Mutations in a minibinder designed against RuvC

Target, the crossover junction endodeoxyribonuclease RuvC from the Cyanobacteriota/Melainabacteria group: MRILGIDPGTATVGFGAIDLDERFEFKAVSFGTIKTKAGFPIAERLEMIYRDLQEILENLRPEVVAVEQLFAFRNVTTVISVSQARGVILLAAHQFGCPLFDYTPMVVKMAVTGYGKAEKREVQESVRDLLGLATIPRPDDAADALAIAICHAHHLEGRKI

Starting binder: NEEVLELAGILGPYVRYKLRRHEKDPEGRRALREFDAAQERFREEMESGEVPAEEAFETYEDSGKAILKKFKRERAERKARQ

The two are predicted to dock like this:
Amino acid sequence: MRILGIDPGTATVGFGAIDLDERFEFKAVSFGTIKTKAGFPIAERLEMIYRDLQEILENLRPEVVAVEQLFAFRNVTTVISVSQARGVILLAAHQFGCPLFDYTPMVVKMAVTGYGKAEKREVQESVRDLLGLATIPRPDDAADALAIAICHAHHLEGRKI
Amino acid sequence: NEEVLELAGILGPYVRYKLRRHEKDPEGRRALREFDAAQERFREEMESGEVPAEEAFETYEDSGKAILKKFKRERAERKARQ
Repeated sequence: MRILGIDPGTATVGFGAIDLDERFEFKAVSFGTIKTKAGFPIAERLEMIYRDLQEILENLRPEVVAVEQLFAFRNVTTVISVSQARGVILLAAHQFGCPLFDYTPMVVKMAVTGYGKAEKREVQESVRDLLGLATIPRPDDAADALAIAICHAHHLEGRKI
Repeated sequence: NEEVLELAGILGPYVRYKLRRHEKDPEGRRALREFDAAQERFREEMESGEVPAEEAFETYEDSGKAILKKFKRERAERKARQ
């Protein structure tokens, strides 16, 4: 099973894919970011996200998309922009035929570190270690997206009868 | 409560992922047995309702941490003797 994790944003969208086997062992497949052009109208930036995400979905052909749940933010502008990007991600995943799951930041941190209040550095180091990578995935948004994919893998194992 | 059960459903797989490749080692088998017991205790506490769900989860989370810490120490000690 291939799981695509996505860390939403308008300037940068993180993505990370893992393959999960029947024993719930997972391996990194691909990770990176979608970047949009600063100063462009929001509709054009969202179109860039949508087009790039379509290419990622076509190339990777994941069975599932996992995203971080929209949670309380300090800044209303950030909440609005993240919500707009999440809407584009939902549409692209749906049109591709991928079921979509979401997880809170606390649940994602628990999944990769065993601790729901882990610091960003600890999350990134744990992602490297769990995936057996030589270096921390860069940029940070890609590491966060891989953490979301790992979270879904653990969710699936936790549901096993 | 629903949040506690979601977190527990994630913590279990995380701990087992860390231990699974060591299931044939004495310290790995011991850690897995201890974690089985911790999970059973957590289920019993959640079913009984005698303690708040958050308290039951904190005990479970702390047990997982302690089991992994003990496992890492015992593994290092075993390797040093070899």

All structures and binding outcomes here were predicted, not measured.

Step 1. The starting binder, the first baseline, received L7→S, I10→M, R20→K and E61→D. L7 and I10 had lain against target V107, M110 and their neighbours, R20 had formed salt bridges with target E25 and E157, and E61 had grazed the region around target G114. The modelled interaction became much weaker, and the mutations were dropped. No reliable bound arrangement emerged. Loss of the nonpolar L7 side chain was one possible cause.

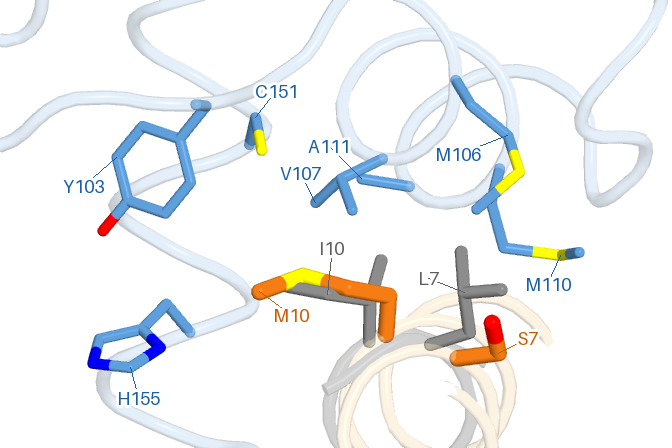
Binder I10→M and L7→S near target M106, V107, M110 and H155, with old side chains gray, new ones orange and target residues blue. The close-ups each come from a single predicted structure, whose polar contacts are dashed; the description keeps to bonds found in a majority of the models.

Step 2. E6→D and F57→H altered binder residues that had touched target V107 and M110, respectively. The pair was discarded because it greatly weakened the modelled interaction. D6 held no lasting contact and H57 only brushed M110, although binder E61 now met target Y115. Aspartate was probably too short to reach, and histidine may have been too polar for the methionine.

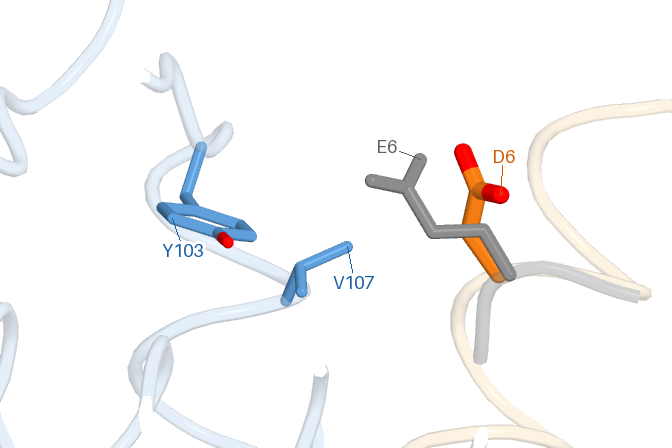
Binder E6→D beside target Y103 and V107.

Step 3. E6→D was combined with P13→E, Y14→R and Y17→F in the binder's first helix. On the target, E6 had met V107; P13 had met H154, E157 and G158; and Y14 and Y17 had hydrogen-bonded to the backbones of T113 and L130, respectively. A much weaker modelled interaction left the baseline unchanged. The variant could not be placed with confidence. Removing both tyrosine hydroxyls and putting an acid near E157 may each have contributed.

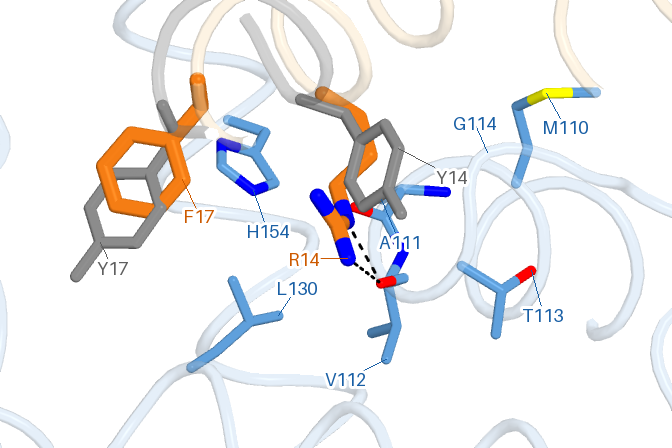
Binder Y14→R and Y17→F with target V112, T113, G114, L130 and H154.

Step 4. E61→H and K65→H were made in the binder's third helix. E61 had only skimmed target M110 and G114–G116, and K65 had scarcely reached target Y115. The modelled interaction grew stronger, and this variant became the baseline. Both histidines hydrogen-bonded to the G114 backbone and lay against Y115, while H61 also met M110 and H65 also hydrogen-bonded to Y115. Rings able both to pack and to hydrogen-bond appeared to suit this target loop, though neither mutation was tested alone.

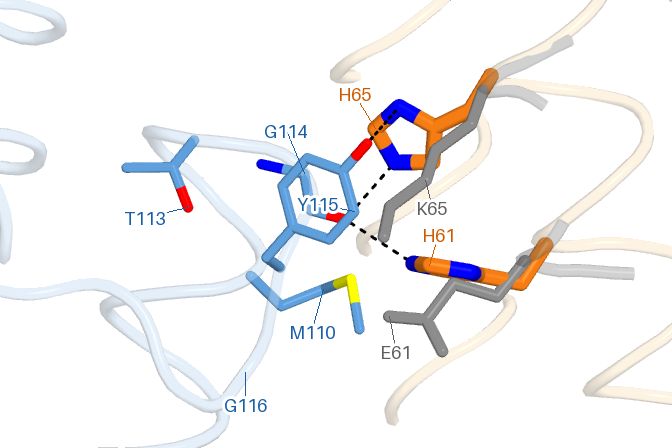
Binder E61→H and K65→H with target M110, G114 and Y115.

Step 5. The binder mutations were Y17→H and R20→Y. Y17 had contacted target E25, F26, L130 and H154, while R20 had bonded to the target F24 backbone and paired with E25 and E157. The modelled interaction weakened sharply, and neither was kept. H17 retained only F26 and L130, without the tyrosine's backbone hydrogen bonds, and Y20 merely leaned on E25. Shorter reach at position 17 and lost positive charge at position 20 were the likely reasons.

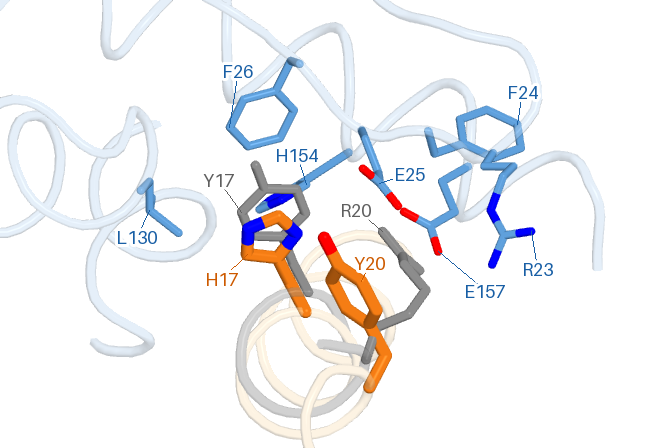
Binder Y17→H and R20→Y with target F24, E25, F26, L130 and E157.

Step 6. The binder received P13→A, Y14→F, R43→L and K72→R. P13 had touched target H154, E157 and G158, and Y14 had covered target V112–G114, bonding to the T113 backbone. R43 and K72 had lacked stable contacts. The result was a stronger modelled interaction, and all four were carried forward. F14 gave up the hydrogen bond but added target A111, A13 kept H154 and E157, and R72 stayed unengaged. In the second helix, L43 and Q39 reached target I161. Binder E6 exchanged target V107 for a hydrogen bond to H155, and binder I10 lost target V107 and M110. The new nonpolar contacts plausibly helped, but no single mutation could be credited.

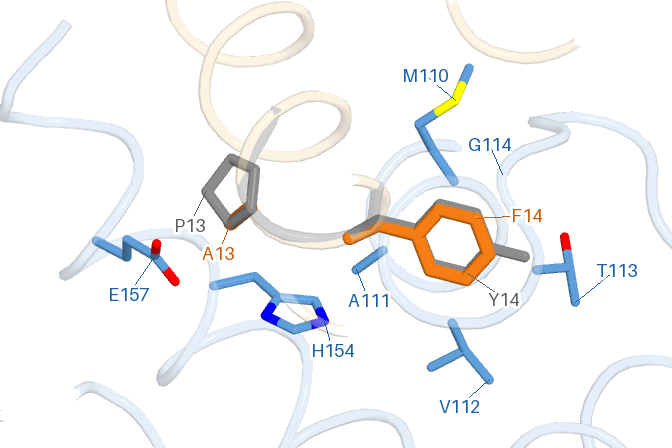
Binder Y14→F and P13→A with target A111–G114, H154 and E157.

Step 7. I10→T and F14→M replaced binder side chains that had rested on target A111, H154 and H155, and on target A111–G114, respectively. The modelled interaction was weaker, so the baseline stood. Both replacements kept those partners, with T10 adding target M110 and M14 adding H154. However, binder E6 lost its hydrogen bond to H155, and binder L7 lost target M106 and M110. The altered shapes may have shifted how the first helix sat.

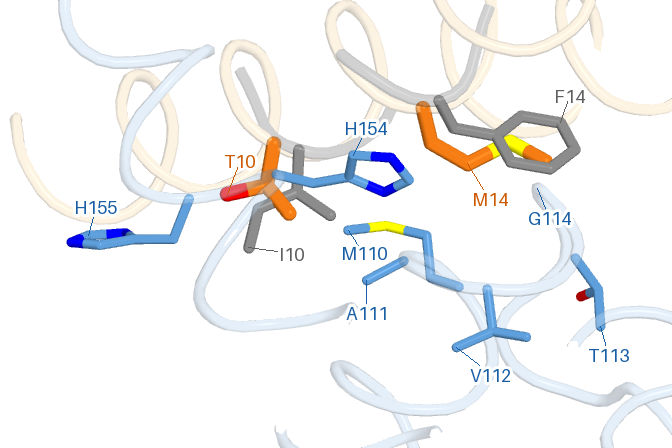
Binder F14→M and I10→T with target M110–G114, H154 and H155.

Step 8. L11→I and F57→I changed two binder residues that had both leaned on target M110. They made the modelled interaction far weaker and were not retained. I11 still touched M110, but I57 had no persistent partner. Binder L7 also lost target M106 and V107, and binder I10 lost target H154. Isoleucine probably lacked the reach of the phenyl ring, and its branching near the backbone may have disturbed helix packing.

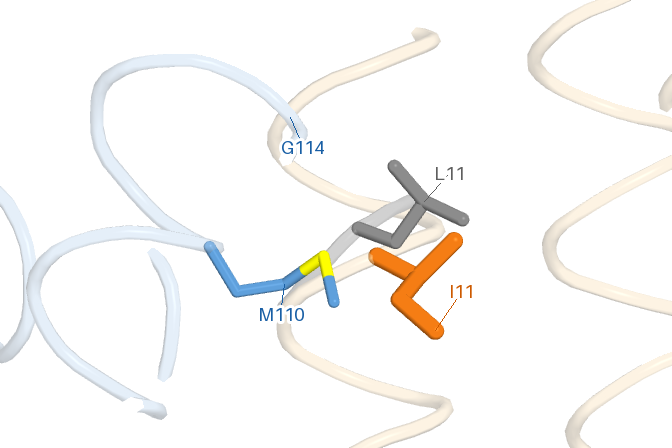
Binder L11→I beside target M110 and G114.

Step 9. F14→V was paired with H61→R. Binder F14 had covered target A111–G114, and binder H61 had engaged target M110, Y115 and the G114 backbone. The variant was set aside with a much weaker modelled interaction. V14 touched target A111, V112 and H154 but no longer T113 or G114. R61 only grazed G114, and binder H65 lost its hold on that residue. Loosening around this loop was the likely cost, despite new contacts from binder I10, L11 and Y17.

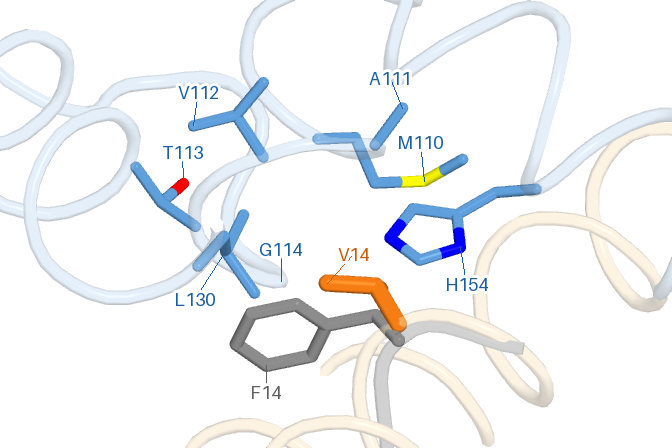
Binder F14→V with target M110–G114, L130 and H154.

Step 10. L43→P and H61→Q altered the binder leucine beside target I161 and the histidine against target M110, G114 and Y115. The modelled interaction weakened, and the baseline was kept. Q61 preserved the G114 backbone hydrogen bond but not the ring's packing, and binder H65 lost its bond to Y115. Neither P43 nor binder Q39 held I161. Proline may have distorted the second helix, and a hydrogen bond alone may have been insufficient at position 61.

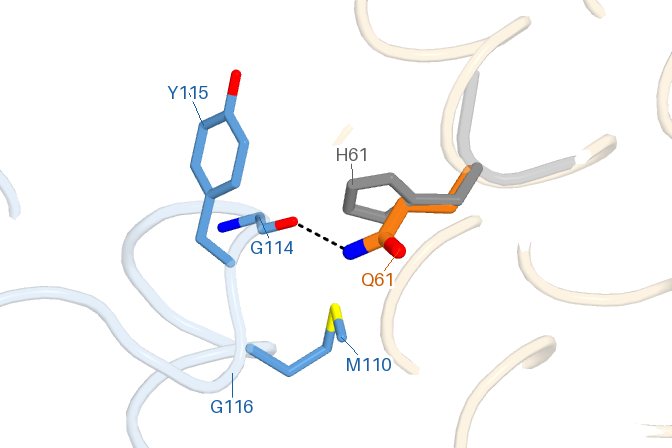
Binder H61→Q with target M110 and G114–G116.

Step 11. I10→L, A13→Q, Y17→M and R20→H ran along the binder's first helix. I10, A13 and Y17 had all touched target H154, Y17 had bonded to the target L130 backbone, and R20 had paired with target E25 and E157. Together they left the modelled interaction far weaker, and none was adopted. With no dependable placement, the new contacts were unknown. Losing the tyrosine hydroxyl and arginine salt bridges was a plausible cause, as in step 5.

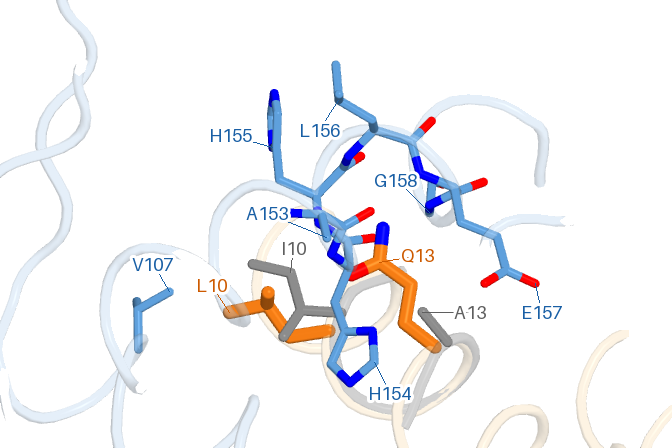
Binder I10→L and A13→Q, laid onto the baseline's pose, with target V107, H154, H155 and E157.

Step 12. The binder was given I10→S, F14→T, R20→K and H65→V. I10 and F14 had shared target A111, R20 had bonded to the target R23 and F24 backbones besides its salt bridges, and H65 had bonded to target G114 and Y115. The modelled interaction became much weaker, and the set was dropped. The prediction settled on no trustworthy complex. Small polar residues at positions 10 and 14 probably removed nonpolar packing, though the other mutations could also have mattered.

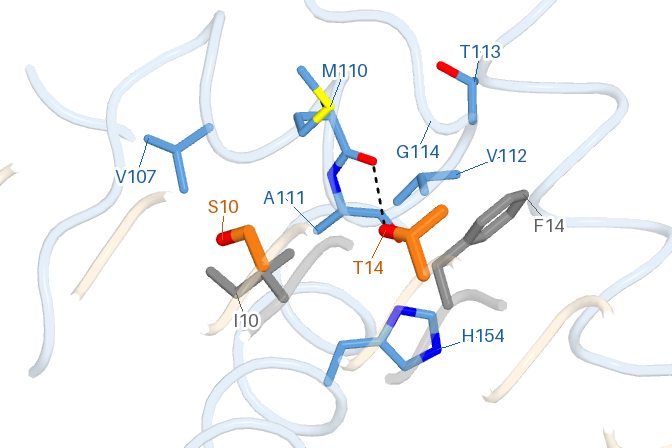
Binder I10→S and F14→T with target V107, M110–G114 and H154.

Step 13. E6→L, L11→S, F14→Q and R16→A were introduced together. On the target, E6 had bonded to H155, L11 had touched M110, F14 had covered A111–G114, and R16 had just brushed E157. A far weaker modelled interaction ruled the variant out. L6, S11 and A16 kept the same neighbours, but the H155 hydrogen bond disappeared and Q14 retained only A111. Binder L7 lost target V107 and M110, and binder H61 lost target Y115. Making the helix's nonpolar face more polar probably loosened it.

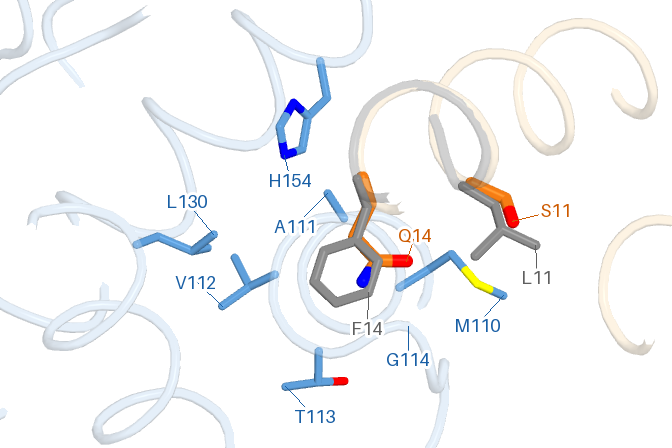
Binder F14→Q and L11→S with target M110–G114, L130 and H154.

Step 14. I10→L was tested with H65→Q. Binder I10 had sat against target A111, H154 and H155, and binder H65 against target G114 and Y115. The modelled interaction came out weaker, and neither mutation was carried forward. L10 added target V107, while binder L7 lost that contact and binder E6 lost H155. Q65 kept only the G114 backbone hydrogen bond. Leucine may have displaced its neighbours, and glutamine apparently could not replace the ring's packing, as at position 61.

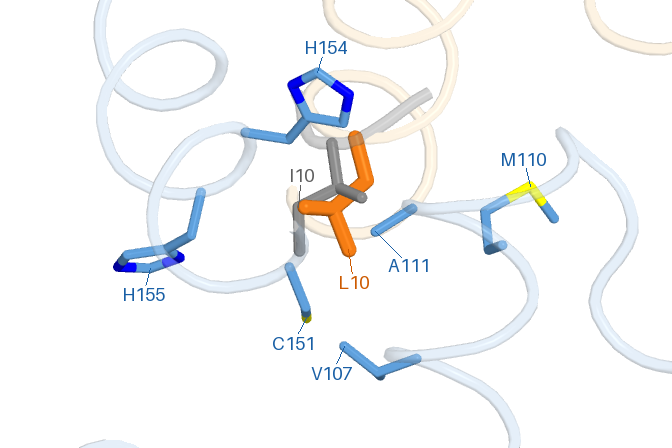
Binder I10→L with target V107, A111, H154 and H155.

Step 15. The binder received E6→Y, Y17→W, Q39→R and L43→A. E6 had hydrogen-bonded to target H155 and Y17 to the target L130 backbone, while Q39 and L43 had touched target I161. This weakened the modelled interaction, and the baseline remained. Y6 lay against target Y103, V107 and H155, and W17 against target F26, D129 and L130, but neither kept the hydrogen bond. R39 still reached I161, whereas A43 did not. The larger rings seemingly failed to offset the lost bonds and leucine contact.

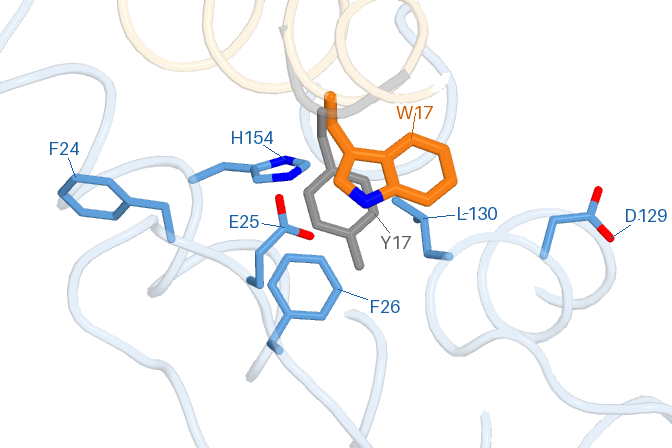
Binder Y17→W with target E25, F26, D129, L130 and H154.

The best design was the baseline reached in step 6, carrying P13→A, Y14→F, R43→L, E61→H, K65→H and K72→R. Its modelled interaction was much stronger than that of the starting binder, and its interface was predicted with confidence.

Final binder: NEEVLELAGILGAFVRYKLRRHEKDPEGRRALREFDAAQERFLEEMESGEVPAEEAFETYHDSGHAILKKFRRERAERKARQ

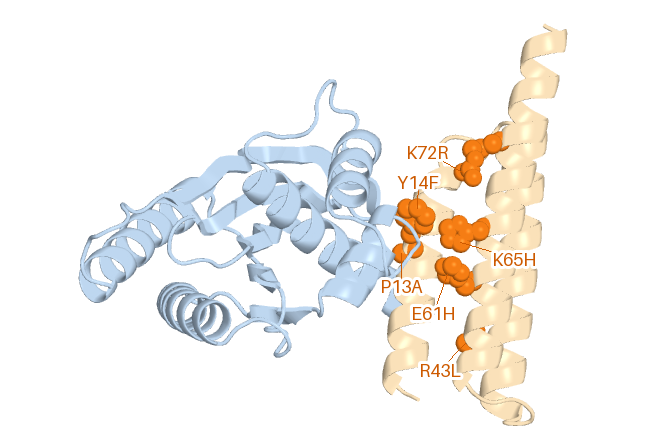
The final complex, with the target pale blue, the binder pale orange and side chains that differ from the start as orange spheres.

The predictions favored a first helix with a nonpolar face: binder L7, I10 and L11 against target M106, V107, M110 and A111, and an aromatic ring at position 14 over target A111–G114. Polar contacts flanked this face. Binder E6 bonded to target H155, Y17 combined ring packing with a bond to the target L130 backbone, and R20 paired with target E25 and E157. A small alanine at position 13 fitted beside target H154. Elsewhere on the binder, the predictions favored leucine at 43 against target I161, phenylalanine at 57 against target M110, and histidines at 61 and 65 that both packed and hydrogen-bonded at the target G114–Y115 loop.

Because mutations always came in groups, preferences at single positions remained inferences. The predictions disfavored variants with small polar residues at binder positions 7, 10 or 11, nonaromatic residues at 14, or proline or alanine at 43. They also disfavored every variant that replaced I10, Y17, R20, F57, H61 or H65, even when the substitute was chemically similar.